Target, a lactonase family protein from Sphingobacteriaceae: MSLSNILVLMFLPVMVSAQKIENTISNLIIGTYTEPGKSEGLYVYEFNSLTGDLTYKSKATGIQNPSYLAVSTNHEYVYSVNETGRENPGSVSAFKFDSKSGHLEFLNKVSSMGDDPCYISVDKKGKNVFVGNYSGGNLSNFKVKTDGSLEPAIQVIQHEGKSINESRQEKPHIHCTVISPDHKYLFAVDLGTDKVNSYRLRSSSTVKVLTNHQPEFTAVKPGSGPRHLTFHPNGKIAYLVQELSGDVSVFKYKKGALIPLQTITMLAPDFKGAIGAADIHASSDGKFLYASNRGDANEIVIYAIAEKDGQLTLAGRQSTLGKSPRNFAIDLSGNFLLAANQNSDEIVVFKRNQITGLLQDTGKRAQVGKPICLKFSSIN

Starting minibinder: MEEFETLFRLFEVDNPERREYKKKFEELYKRYKESKDEKEKEEILEEMKKLLIEVQKAQYEKLGP

Computed backbone of the complex, before any changes:
Amino acid sequence: MSLSNILVLMFLPVMVSAQKIENTISNLIIGTYTEPGKSEGLYVYEFNSLTGDLTYKSKATGIQNPSYLAVSTNHEYVYSVNETGRENPGSVSAFKFDSKSGHLEFLNKVSSMGDDPCYISVDKKGKNVFVGNYSGGNLSNFKVKTDGSLEPAIQVIQHEGKSINESRQEKPHIHCTVISPDHKYLFAVDLGTDKVNSYRLRSSSTVKVLTNHQPEFTAVKPGSGPRHLTFHPNGKIAYLVQELSGDVSVFKYKKGALIPLQTITMLAPDFKGAIGAADIHASSDGKFLYASNRGDANEIVIYAIAEKDGQLTLAGRQSTLGKSPRNFAIDLSGNFLLAANQNSDEIVVFKRNQITGLLQDTGKRAQVGKPICLKFSSIN
Amino acid sequence: MEEFETLFRLFEVDNPERREYKKKFEELYKRYKESKDEKEKEEILEEMKKLLIEVQKAQYEKLGP
Repeated sequence: MSLSNILVLMFLPVMVSAQKIENTISNLIIGTYTEPGKSEGLYVYEFNSLTGDLTYKSKATGIQNPSYLAVSTNHEYVYSVNETGRENPGSVSAFKFDSKSGHLEFLNKVSSMGDDPCYISVDKKGKNVFVGNYSGGNLSNFKVKTDGSLEPAIQVIQHEGKSINESRQEKPHIHCTVISPDHKYLFAVDLGTDKVNSYRLRSSSTVKVLTNHQPEFTAVKPGSGPRHLTFHPNGKIAYLVQELSGDVSVFKYKKGALIPLQTITMLAPDFKGAIGAADIHASSDGKFLYASNRGDANEIVIYAIAEKDGQLTLAGRQSTLGKSPRNFAIDLSGNFLLAANQNSDEIVVFKRNQITGLLQDTGKRAQVGKPICLKFSSIN
Repeated sequence: MEEFETLFRLFEVDNPERREYKKKFEELYKRYKESKDEKEKEEILEEMKKLLIEVQKAQYEKLGP
């Protein structure tokens, strides 16, 4: 940028066009439930944001049920849970990631300190990893070593309690450990207790990274079964999907607190059958919210986001054209939404209309056994 | 009675994986409607609760966390 001011201004449209071309190709990292003959671990595909094409790049094998993963901010490391329990206690795998080749080099594996870890996050500086243990009803966190590998858990926080659904809420079940947009708090979503617990995040601490915070939690309606929490791009609004009731709750976010604004159903008025709401994401422009529902629905529910206060109105519904859309992702361009249909062994590619938020089937698919976590990452 | 309503709504959708559970529900519902004994009705409601738990566990095993 050492050009004359007049020449720089005259080339601004060209630089914007070049930047859009540079964001055309990205990595898609896919977590799976492993099964002989279906899925072997983590998969890496190249995604083309102009065409919607997925092209196989690589895989990491010799791991079991890498059902959720996080990519470090610098794109050099991948952390995945190994969702196992009982005789094979839960664990976390660390990988060095080459974003150009898609190669995942195994670094190490540590105990998650609980059964069936199902969520993992890494902080902005890549120094701390957080895991939610679903069946263990606890969360654990780990320091990242200089080489990207993990130390043993430095902290384990056990939840206590239950709620009114006897089969699903008989004890704590942590489903989400997400870092706030200001990087000062961690939220642990507990399906079993109907609470979103909040912790102060002290990322530089070597002893207690998570400490108590007031309020300690935000409660939702008994029986809701909160699952995943996501933030609006503005950092002031949070959205929570309720697995058991099939609702989305909207909150104002301020300094580690979630203040209720709205609850809106995901269910069509005449919906019958099993509810299994799963994943939730806002579009990067902040205009639309997407939530998936498994069970007998197998769809993405699309909401328009009010600019004023972040509240939701229904914009549409889209069948994911398969079974059990446990996870989905919007590509880095915002032009596509990819749904992972766990029980039909397939990723379905939708074109996303950025004005209406609606989705259109491209006819493009990737065959991946029991896909359950989709993460886009830039190529460096 | 929440258990009846939940099971009734669940079984309105024909799903081959739930058909055996639906048959159990229909038998319990018939016994409940025909009973004139409050103790028997309470026992049937307890069986409905157990059935609901079984159905929800089976669904969870197919969905995962």

The site consisted mostly of target loops. The binder's first helix and the loop after it lay against target Lys272 to Ala274, and binder Arg18 formed a salt bridge with target Asp296. On the third helix, Ile53 rested on target Ser167, and Tyr60 on target Tyr134 and Arg168. The binder's last residue, Pro65, reached His175, Arg227 and Arg326 on the target's strands. All structures and binding effects described here came from computation, not measurement.

The first mutant was V13M+Q56V+L63I. Loop residue Val13 had touched target Lys272 and Gly273. On the third helix, Gln56 had hydrogen-bonded to target Ser167, and Leu63 had leaned on target Arg294. In short, the prediction was worse binding, and the starting design remained the running best. The mutant could not be placed reliably on the target, so no contacts explained the loss.

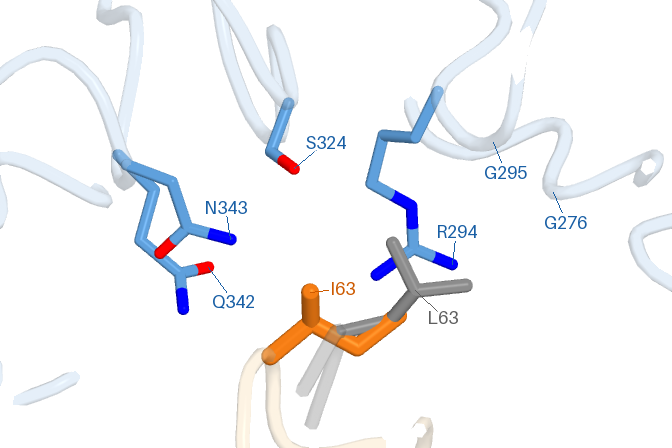
L63I is shown near target Arg294, Gln342 and Asn343, with the old side chain gray, the new one orange and target residues blue. Each close-up shows one of several predicted models, with close polar atoms joined by dashes; some don't hold up in repeat predictions, and the text doesn't count them.

In R9Y+K49R+Q56Y, the mutations fell on Arg9, whose backbone had bonded to that of target Gly273, on Lys49, which had grazed target Glu166, and again on Gln56. The modelled grip loosened greatly, and the mutant was dropped. Its placement was also uncertain, and no single mutation could be blamed.

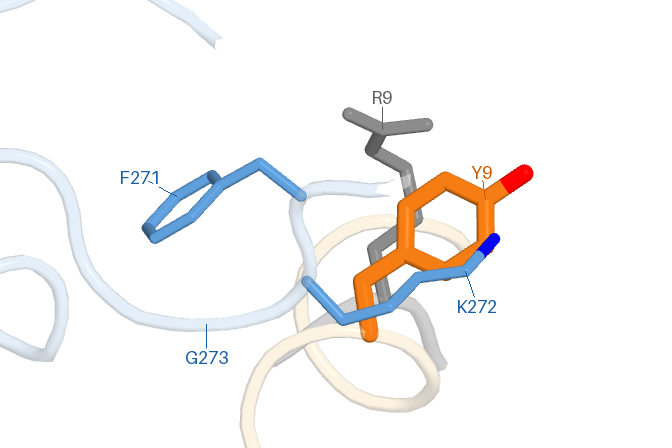
R9Y is shown beside target Phe271, Lys272 and Gly273.

Q56E+E61K+K62L altered the third helix. Gln56 had bonded to target Ser167, Glu61 had lacked a lasting contact, and the Lys62 backbone had bonded to target Gln342 and Asn343. The combination was predicted to enhance affinity and became the running best. Glu56 and Leu62 kept those hydrogen bonds, while Lys61 stayed free. Elsewhere, binder Val13 and Asn15 engaged target Asp296, and binder Gln59 bonded to the backbone of target Ile275. The binder may have settled better as a whole, though the mutation responsible was not isolated.

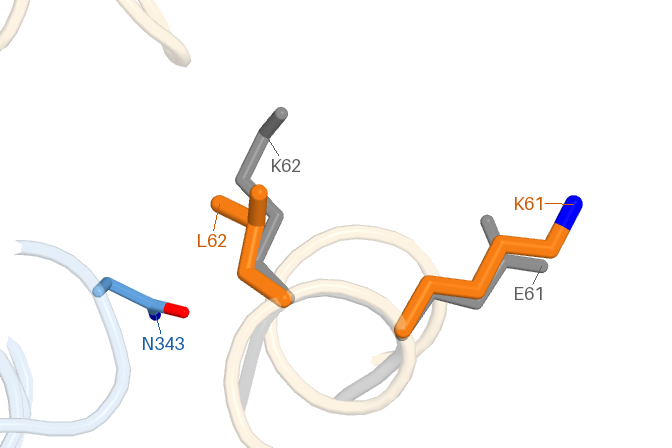
K62L and E61K are shown with target Asn343.

L10I changed a first-helix leucine that had rested on target Ala274. The computed verdict was a large gain, and the mutation was carried forward. Ile10 only brushed target Gly273 and Ala274, but binder Arg9 now lay against target Ile275, and binder Glu56 bonded to target Asn165. Isoleucine branches closer to the backbone than leucine, and that shape may have let other residues fit better.

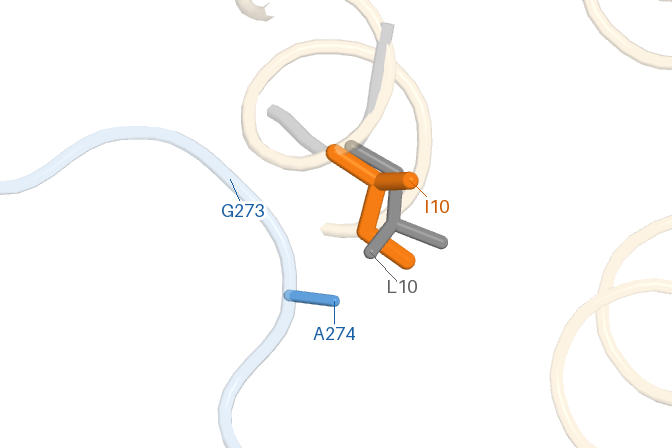
L10I is shown beside target Gly273 and Ala274.

P65K replaced the terminal proline, which had nestled against target Glu83, Tyr134 and His175 while its backbone bonded to target Arg227 and Arg326. Versus the running best, this was predicted to be a much weaker binder, and it was discarded. Lys65 formed salt bridges with target Glu83 and Asp116, but the bonds from binder Gln59 to target Ile275 and from binder Leu63 to target Arg326 disappeared. The new charge pairs apparently could not make up for losing a compact, rigid ring.

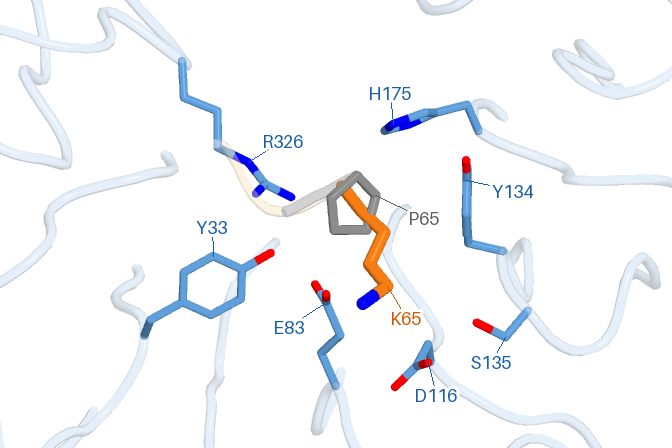
P65K is shown among target Tyr33, Glu83, Asp116 and Tyr134.

F8Q+I10L+P65I changed Phe8, which had no stable target partner, along with the lightly touching Ile10 and the closely packed Pro65. In the model it performed far worse than the running best. Leu10 pressed on target Gly273 and Ala274. Ile65 added contact with target Asp116 and Cys118 but lacked the backbone bond to target Arg326. Undoing L10I probably contributed, and removing proline may have too.

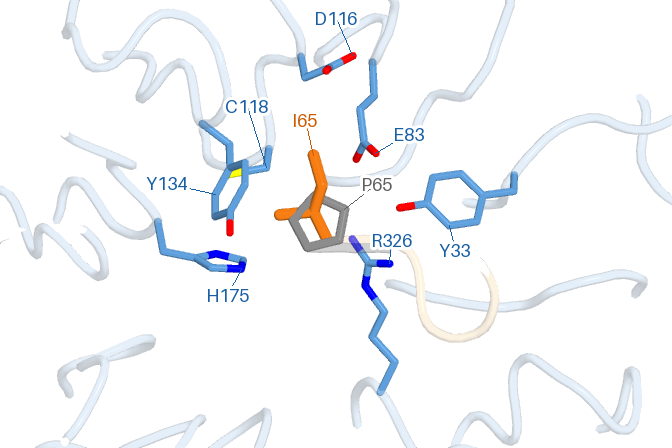
P65I is shown among target Glu83, Cys118, Tyr134 and His175.

P65D put an acid in place of the proline ring, close to target Arg227 and Arg326. In brief, much worse binding was expected. Asp65 formed salt bridges with both arginines and with target Arg294, but it gave up the ring's packing and approached the like-charged target Glu243. Those costs, together with that of stripping water from a charge, plausibly outweighed the attraction.

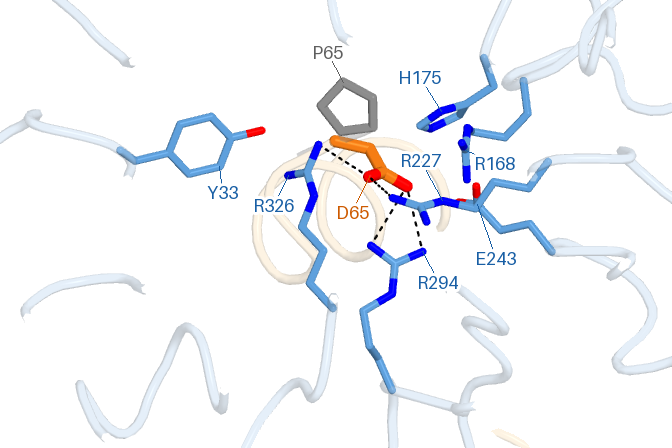
P65D is shown with target Arg227, Glu243, Arg294 and Arg326.

Next came I10M+E12F+K57V. Ile10 had skimmed target Gly273 and Ala274, Glu12 had formed a salt bridge with target Lys272, and Lys57 had touched target Ser167. The predicted grip loosened sharply, leaving the running best unchanged. Met10 lay on target Ala274, but Phe12 and Val57 found no lasting partners, and binder Arg9 lost its backbone-to-backbone bond with target Gly273. The new first-helix side chains may have unseated that helix, although K57V could also have mattered.

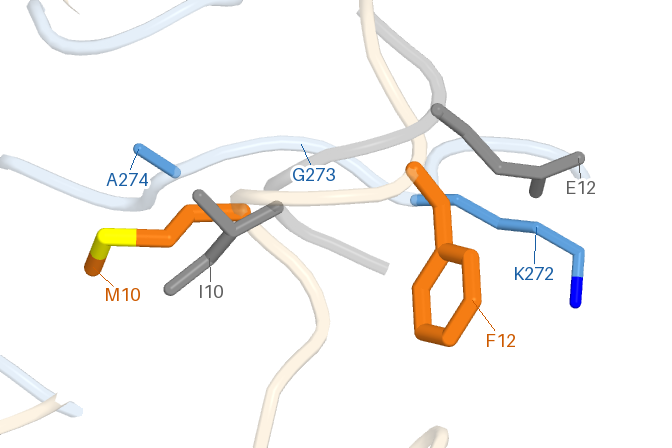
I10M and E12F are shown beside target Lys272, Gly273 and Ala274.

L62T changed a residue that had held target Gln342 and Asn343 through its backbone. The mutation was computed to be roughly affinity-neutral, and Leu62 stayed. Thr62 made the same bonds, which likely explained why a small polar side chain served about as well as a hydrophobic one.

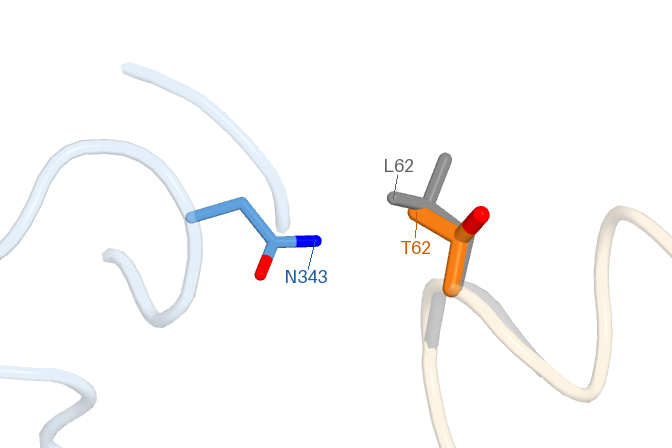
L62T is shown next to target Asn343.

I10L+E26K+L62K restored the starting residues beside target Ala274 and Asn343, and reversed the charge of Glu26, a second-helix residue with no persistent target contact. The predicted verdict was a large loss. Leu10 sat against target Gly273 and Ala274, Lys26 remained free and Lys62 kept the backbone bonds, but binder Glu56 let go of target Asn165. Given the effect of L10I alone, position 10 was the leading suspect.

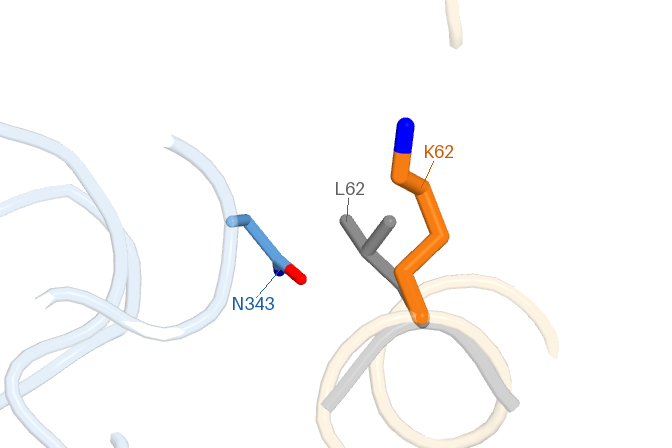
L62K is shown near target Asn343.

R9E+L63D+P65H changed Arg9, which had contacted target Lys272, Gly273 and Ile275, Leu63, which had leaned on target Arg294, and Pro65, beside target Tyr134 and His175. Compared with the running best, it was predicted to be a far weaker binder. Asp63 and His65 made new hydrogen bonds, including ones to target Ser324 and Glu83 respectively, but Glu9 retained only target Lys272, and binder Gln59 released target Ile275. The added polar contacts apparently did not repay the losses along that target loop.

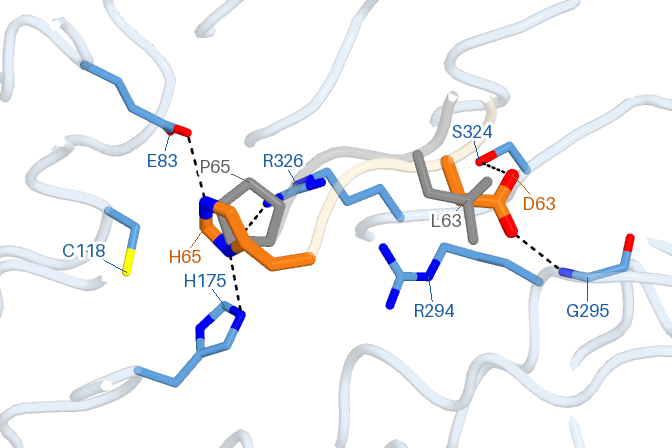
P65H and L63D are shown among target Glu83, His175, Arg294, Ser324 and Arg326.

I10L+S35A+L62K paired the reversions beside target Ala274 and Asn343 with a mutation of Ser35, a loop residue that had not engaged the target. It was predicted to perform worse than the running best and was set aside. Leu10 again met target Ala274, binder Glu56 again lost target Asn165, and Lys62 bonded only to target Gln342. The reversions were the likely cause, though the contacts did not show why the loss was milder than with E26K.

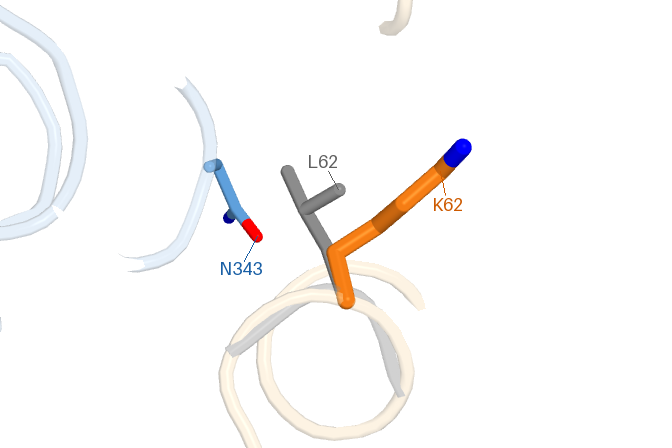
L62K is shown beside target Asn343.

T6K+E12A+K49R replaced Glu12, the salt-bridge partner of target Lys272, along with Thr6 and Lys49, neither of which had a lasting contact in the running best. In short, better binding was predicted, and all three mutations were kept. Lys6 grazed target Asn165, Ala12 still touched target Lys272 without the charge pair, and Arg49 formed a salt bridge with target Glu166. Arginine's longer reach may have provided the gain, but the mutations were not tested separately.

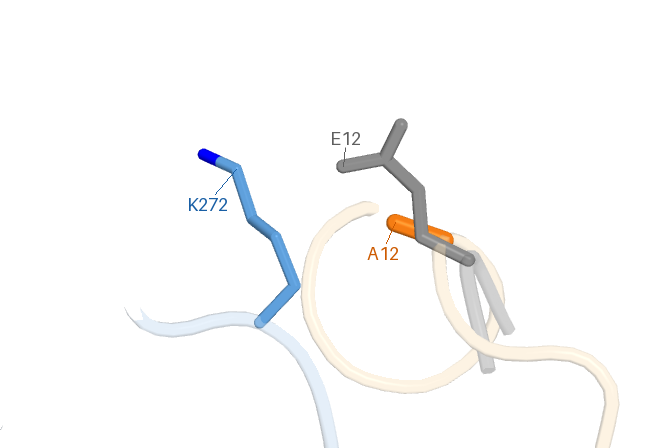
E12A is shown beside target Lys272.

R9Q+L63F+P65I revisited Arg9 at target Lys272 to Ile275, Leu63 at target Arg294 and Pro65 at target Tyr134 and His175. The modelled grip loosened greatly, and the mutant was rejected. Phe63 spread onto target Gly276 and Gly295 but lost the backbone bond to target Arg326. Gln9 no longer reached target Ile275, nor Ile65 target His175. Bulkier residues may have shifted the binder's tail, though losing Arg9 could also have contributed.

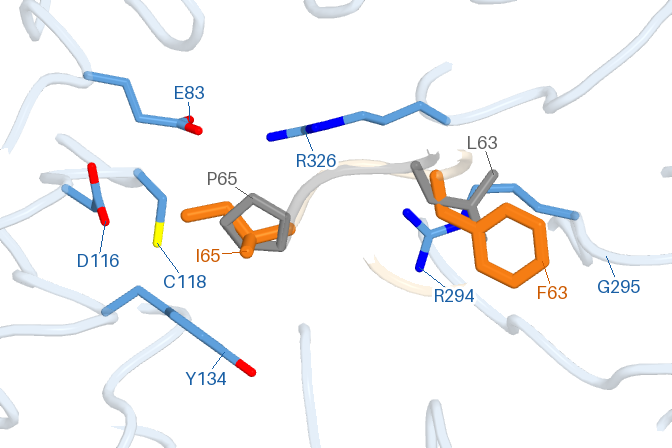
P65I and L63F are shown among target Glu83, Tyr134, Arg294, Gly295 and Arg326.

The best design overall carried T6K+L10I+E12A+K49R+Q56E+E61K+K62L. It was predicted to bind far better than the starting design, with a confidently modelled interface.

Final minibinder: MEEFEKLFRIFAVDNPERREYKKKFEELYKRYKESKDEKEKEEILEEMRKLLIEVEKAQYKLLGP

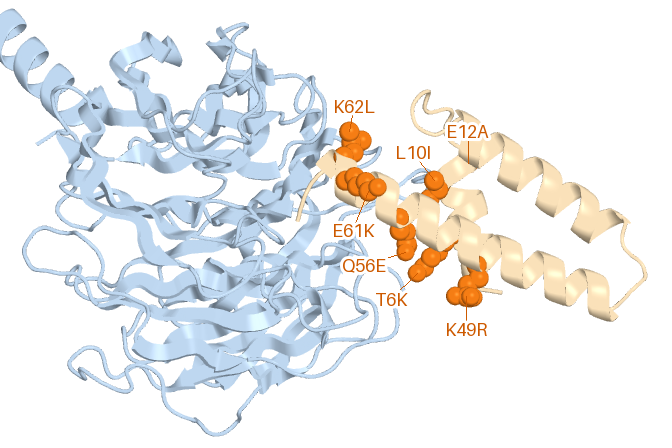
The final complex is shown with the target pale blue, the binder pale orange and the side chains that differ from the start as orange spheres.

The predictions favored a binder that held this target with its first helix, third helix and tail. Along target Lys272 to Ile275, they favored Arg9 and, most clearly, isoleucine over leucine at position 10. A small alanine sufficed at position 12, whereas phenylalanine lost contact. In the binder's following loop, Val13 supplied packing, while Asn15 and Arg18 paired with target Asp296.

On the third helix, the favored design placed positive Arg49 by target Glu166, Ile53 and Glu56 at target Ser167, polar Gln59 at target Ile275, aromatic Tyr60 on target Tyr134 and Arg168, and Leu63 on target Arg294. Position 62 worked through its backbone and accepted leucine or threonine. Replacements at positions 9 and 63 fared poorly, though they were tried only in combinations. The clearest thing to avoid was replacing Pro65: every mutant lacking it was predicted to bind far worse, even when it gained salt bridges or hydrogen bonds.